The starting design is a 93-residue helical minibinder modelled against the bacterial protein ArsC.

Target sequence: MQRSVLFLCTGNSCRSILAEATFNALAGQKWRAMSAGSHPTGRVHPRSLALLRREGIATEGLHSKSWTDLSVAPDLVITVCDDAAGEACPAYLGPALRAHWGVEDPAKATGTEAEIDAEFERVYRTLRARIEALFKLPLDRLCDDRAKLKAELDAIAKCK

Starting binder sequence: SREEREQFEYFLRRLLEYLEEKDPDSFTRKELMEIFRVIRRLMRHALSKDEGKEFFRLNRKYYKKARGKGKKEQLEILKAALRELIKLLERER

All structures and binding effects described here are computed, and none is measured.

The binder sits mostly against target loops. On its first helix, Q7 and Y10 meet the target's N-terminus, F11 lies against target A73 and Y92, and R14, L15 and Y18 gather around target P95. Binder F27, in a loop, and I35, on the second helix, touch target A91. Further along that helix, V38 meets target Y92, while R41, L42 and H45 follow the target loop from T68 to V72.

Each step changes the baseline, the best design so far, and is compared with it.

## Step 1: Positions 6, 15 and 41

Q: What does E6G + L15Y + R41Q do to the starting design?

A: Computed binding goes down, so the baseline stays. Binder Y15 keeps leucine's contact with target P95, reaches Y92 and hydrogen-bonds to the A91 backbone. Binder Q41 retains arginine's backbone bonds to target T68 and L70 and adds D69, while G6, like the glutamate, only grazes target M1. These gains do not explain the decline. Possible costs are binder F11 losing touch with target Y92, and glycine loosening the first helix.

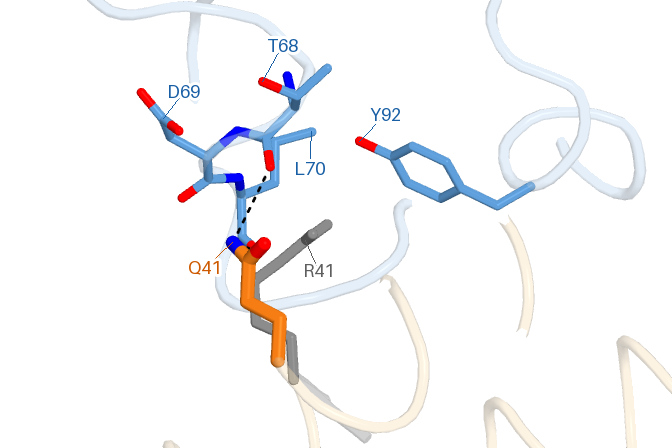
R41Q beside target T68, D69, L70 and Y92, with the old side chain gray, the new one orange and target residues blue. Each close-up shows one of several predicted models, with close polar atoms joined by dashes; some don't hold up in repeat predictions, and the text doesn't count them.

## Step 2: Positions 11, 23 and 56

Q: How does F11Y + D23S + F56L compare?

A: Predicted affinity increases, and this becomes the baseline. Binder Y11 still rests against target A73, and now hydrogen-bonds to the backbone of target Y92, a residue phenylalanine simply leaned on. Positions 23, in a binder loop, and 56, on the third helix, have no lasting target contact before or after. The added hydroxyl is a plausible cause, though this step cannot separate the three changes.

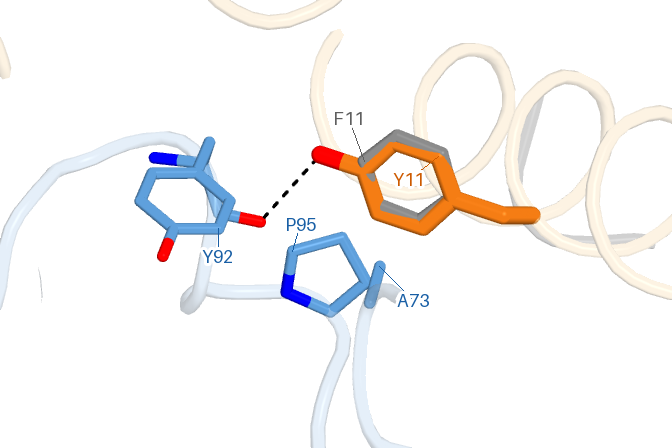
F11Y with target A73, Y92 and P95.

## Step 3: Positions 10, 11 and 31

Q: What follows from Y10L + Y11M + E31S?

A: The set is predicted to be very damaging and is dropped. The variant has no reliable placement on the target. In the baseline, binder Y10 touches target M1 and hydrogen-bonds to R3, Y11 bonds to the target Y92 backbone, and E31 only brushes target A91. Leucine and methionine lack tyrosine's ring and hydroxyl, which may account for the loss.

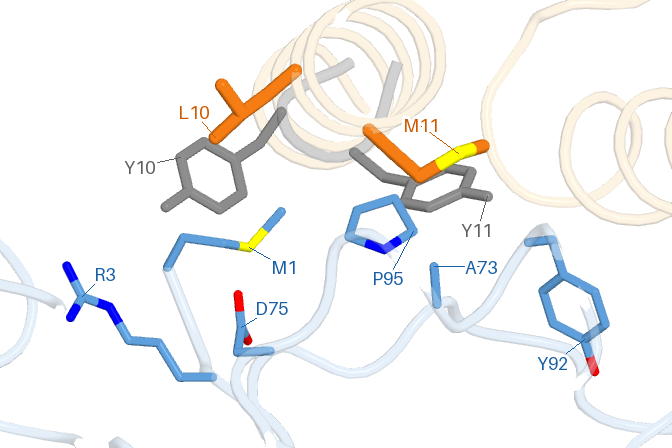
Y11M + Y10L with target M1, R3, A73, D75, Y92 and P95.

## Step 4: Positions 3, 15 and 18

Q: How does the binder fare with E3M + L15M + Y18N?

A: Predicted affinity is far lower, leaving the baseline in place. No dependable bound arrangement emerges. Before the changes, binder E3 hydrogen-bonds to the target Q2 backbone, L15 touches target P95, and Y18 covers target G94 and P95. Aromatic rings fit well against proline and glycine, so small, polar asparagine may be a poor substitute, although the methionines could contribute too.

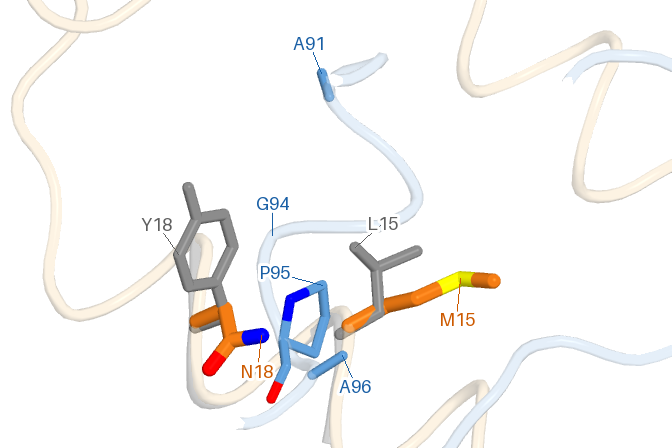
Y18N + L15M, laid onto the earlier design's pose, with target A91, G94, P95 and A96.

## Step 5: Positions 11, 38 and 41

Q: What is the effect of Y11N + V38N + R41Q?

A: Computed binding goes down sharply, and none of these changes is kept. Binder N11 still touches target A73 but loses the bond to the Y92 backbone. Binder N38 puts a polar amide against target Y92 in place of nonpolar valine. Binder Q41 contacts target D69 but, unlike in step 1, gives up the T68 and L70 backbone bonds. New bonds from binder Y10 to target D75 and binder R14 to the target P74 backbone apparently fail to compensate.

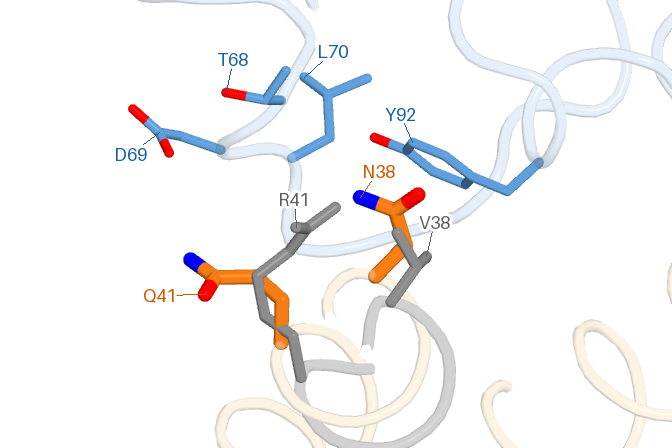
R41Q + V38N with target T68, D69, L70 and Y92.

## Step 6: Position 38

Q: What does V38A do on its own?

A: Predicted affinity increases greatly, making this the new baseline. Binder A38 touches target Y92 just as valine does, and binder R14 gains contact with target R146. The contacts alone hardly explain so large an effect. Alanine is smaller and suits helices better than branched valine, so it may steady the second helix and let it settle more snugly against the target tyrosine.

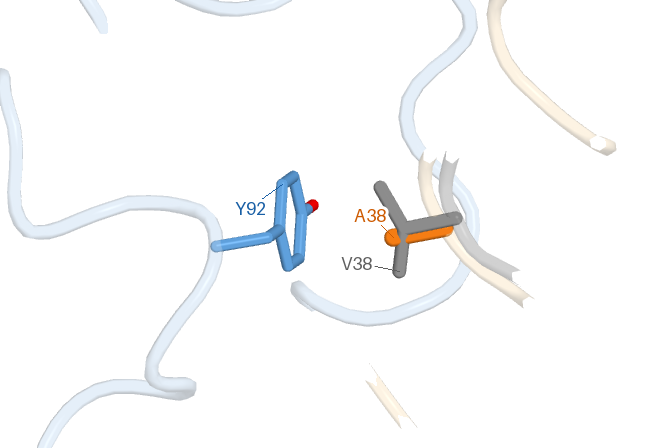
V38A with target Y92.

## Step 7: Positions 18, 31 and 41

Q: Where does Y18K + E31R + R41K lead?

A: This combination is predicted to be very harmful and is set aside. Its position on the target is uncertain. In the current baseline, binder R41 hydrogen-bonds to target Y92 and the T68 and L70 backbone, and lies along D69. Lysine keeps the charge but lacks arginine's broad, forked tip for bridging such partners. The variant also removes the ring over target G94 and P95 and reverses a charge near target A91, so the cause remains open.

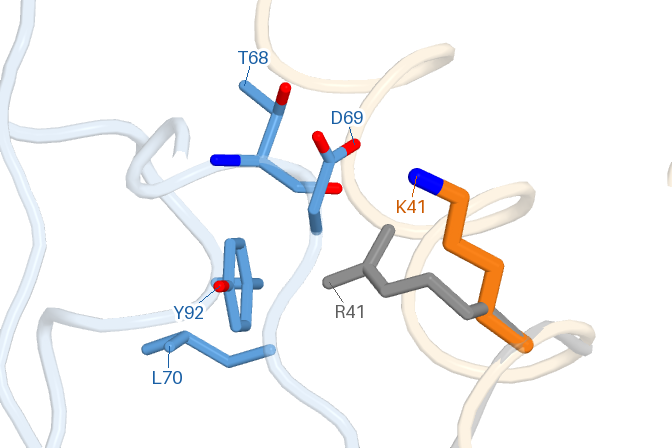
R41K, laid onto the earlier design's pose, with target T68, D69, L70 and Y92.

## Step 8: Position 6

Q: Does E6T make a difference?

A: It is predicted to be harmless, with no clear gain, so the baseline keeps E6. Threonine rests against target M1, which glutamate only skims. Extra contact with a chain end, often a mobile region, seems to be worth little.

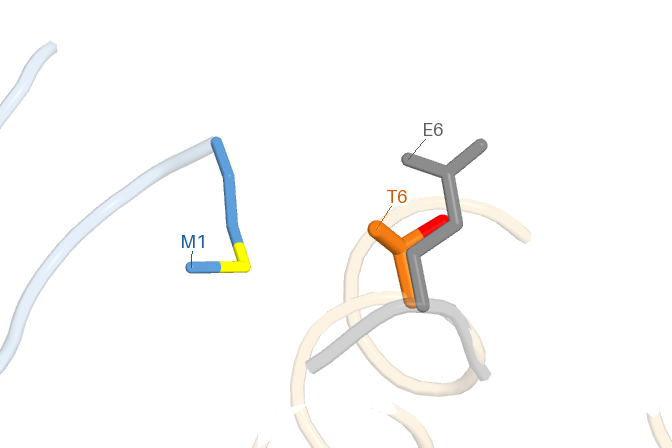
E6T with target M1.

## Step 9: Position 64

Q: What happens with K64R?

A: Computed binding is about the same, and the change is not adopted. Neither lysine nor arginine at this third-helix position holds a contact with the target, and the swap preserves the positive charge.

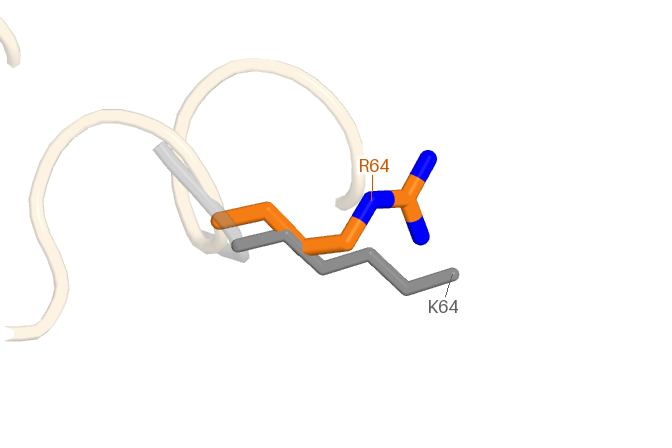
K64R, with no target residue near enough to be drawn.

## Step 10: Positions 10, 14 and 35

Q: How does Y10H + R14Y + I35L turn out?

A: Predicted affinity decreases steeply, and the baseline holds. The variant cannot be placed with confidence. It alters binder Y10 at target M1 and R3, binder R14 beside target R146, and binder I35 at target A91. R14Y removes a close pairing of positive charges, which might seem useful. Any benefit could be outweighed by the bulky new ring, histidine's shorter reach or leucine's different branching.

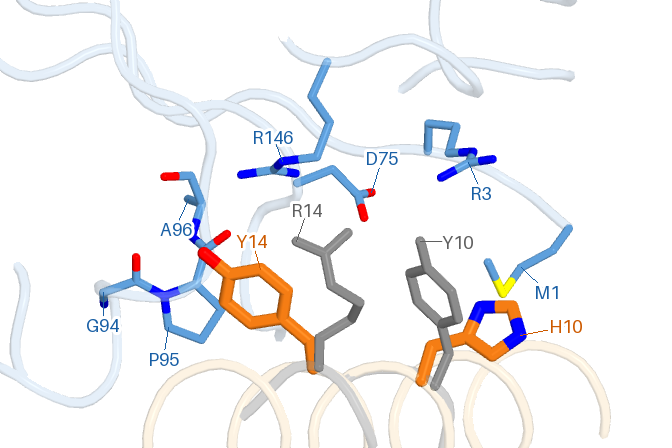
R14Y + Y10H, laid onto the earlier design's pose, with target M1, R3, D75, G94, P95, A96 and R146.

## Step 11: Position 18

Q: What comes of Y18F?

A: The change is predicted to be tolerated, without improving on the baseline, and Y18 stays. Phenylalanine covers target G94 and P95 as tyrosine does. The hydroxyl therefore appears dispensable here, with the ring supplying the contact.

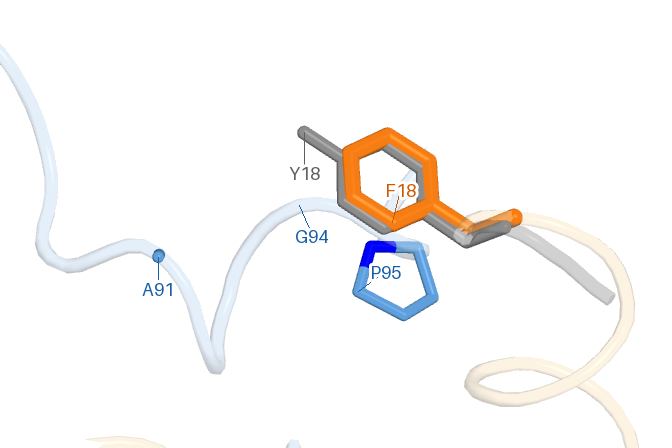
Y18F with target A91, G94 and P95.

## Step 12: Positions 18, 27 and 38

Q: What is the result of Y18Q + F27Y + A38N?

A: Computed binding goes down a long way, so the set is discarded. No trustworthy complex is predicted. Glutamine replaces the binder's ring over target G94 and P95, a hydroxyl is added near target A91, and asparagine replaces the small methyl group facing target Y92. Steps 6 and 11 make positions 38 and 18 the likelier sources of trouble, though neither change is isolated.

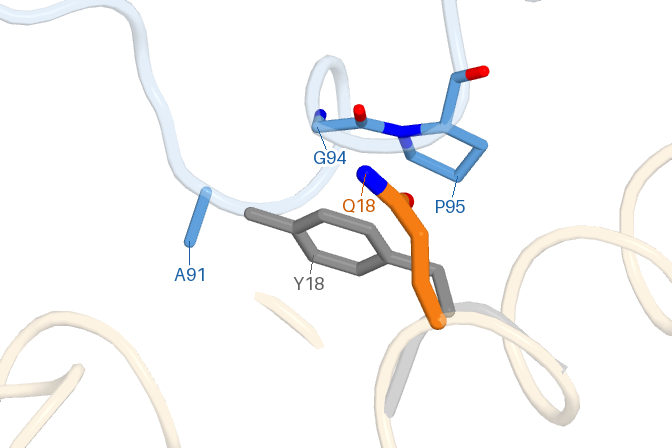
Y18Q, laid onto the earlier design's pose, with target A91, G94 and P95.

## Step 13: Positions 10, 14 and 41

Q: How does the design respond to Y10A + R14V + R41H?

A: Predicted affinity is much lower, and the baseline is retained. Binder A10 loses tyrosine's contacts with target M1 and R3, and V14 touches target P95 instead of R146. Binder H41 bonds to the target D69 and L70 backbone but lets go of T68 and Y92. Binder E3 also loses its bond to target Q2, and L42 its contact with target S71. The shorter side chains seem to loosen both ends of the interface.

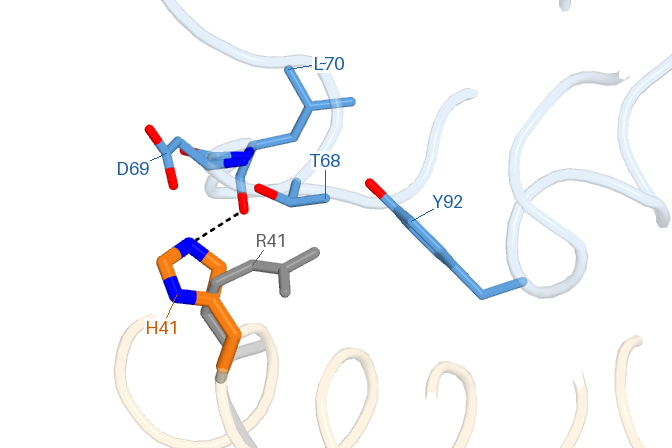
R41H with target T68, D69, L70 and Y92.

## Step 14: Positions 3, 27 and 45

Q: What does E3L + F27L + H45N bring?

A: Computed binding holds roughly level, and the baseline is unchanged. Binder L3 gives up the bond to the target Q2 backbone, and Q7 slips off target M1. Binder L27 only grazes target A91, which E31 now contacts. Binder N45 keeps histidine's contact with target S71 and adds a bond to its backbone. These edge contacts may each matter little, or the gains and losses may cancel.

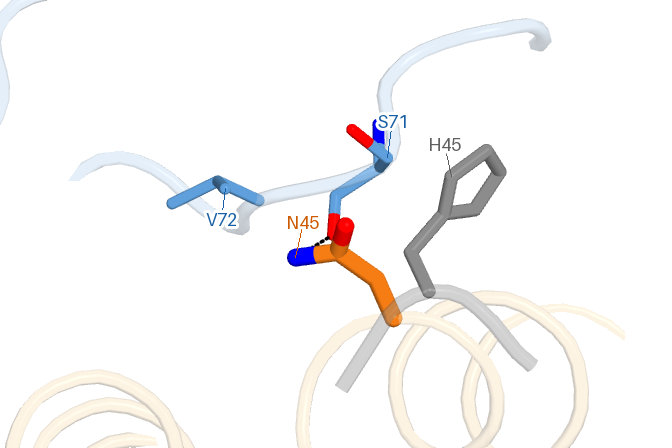
H45N with target S71 and V72.

## Step 15: Position 27

Q: What does F27L do by itself?

A: Predicted affinity is essentially unchanged, so F27 remains. Again the smaller leucine largely withdraws from target A91 while binder E31 makes contact there. The ring in this loop appears to be optional.

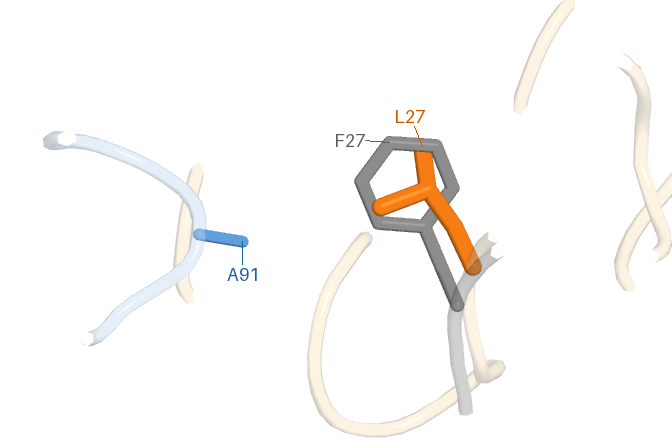
F27L with target A91.

## Step 16: Positions 6, 15 and 18

Q: What is the outcome of E6L + L15W + Y18S?

A: Together they are predicted to be highly damaging and are not carried forward. The variant finds no convincing position on the target. Binder E6 has only slight contact with target M1 to lose, whereas L15 and Y18 both meet target P95. Tryptophan may crowd that site, while serine is probably too small to cover it.

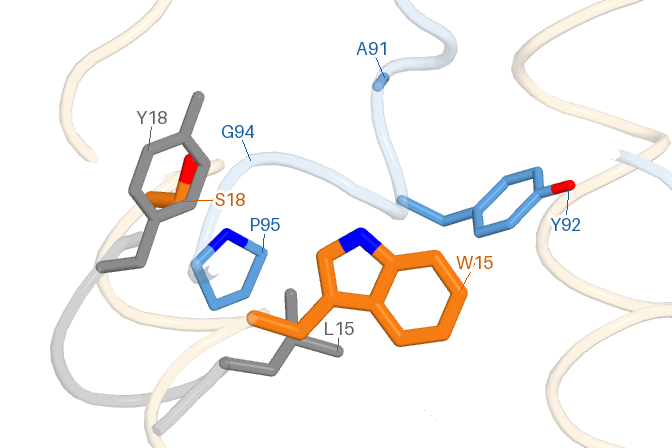
L15W + Y18S with target A91, Y92, G94 and P95.

## The resulting design

The best design carries F11Y + D23S + F56L from step 2 and V38A from step 6. Its predicted affinity is far higher than that of the start, and its interface is modelled with confidence.

Final binder sequence: SREEREQFEYYLRRLLEYLEEKSPDSFTRKELMEIFRAIRRLMRHALSKDEGKEFLRLNRKYYKKARGKGKKEQLEILKAALRELIKLLERER

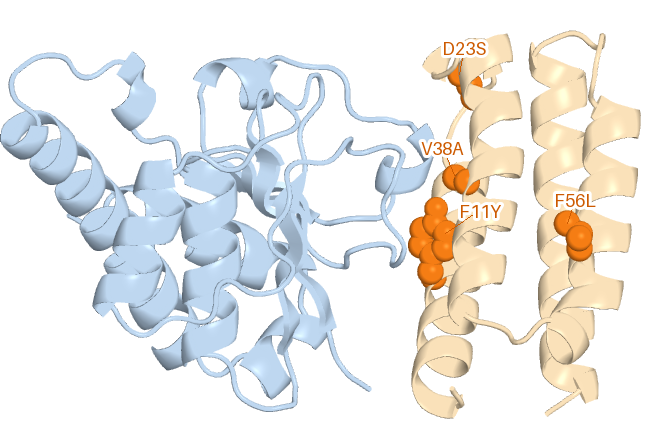
The whole final complex, with the target pale blue, the binder pale orange and side chains that differ from the start as orange spheres.

## What this target wants

The predictions favor a binder that closes around target Y92. The clearest preference is for small, nonpolar alanine at binder position 38. Beside it, they favor tyrosine at 11, bonding to the target Y92 backbone, and arginine at 41, linking Y92 to the target's T68 to L70 loop. Binder L42 and I35 add nonpolar contact, though neither is tested alone.

At target G94 and P95, the predictions favor an aromatic ring at binder position 18, either tyrosine or phenylalanine, with leucine at 15. They also support keeping binder Y10 at the target's N-terminus and R14 despite its like-charged neighbor. Binder positions 6, 27 and 64 accept individual swaps, and 3 and 45 appear permissive in combination.

The computed results argue against asparagine at 38, non-aromatic residues at 11 or 18, larger rings at 15, and replacing Y10 or R41. Those warnings all come from combined changes, so they mark likely risks rather than individual causes.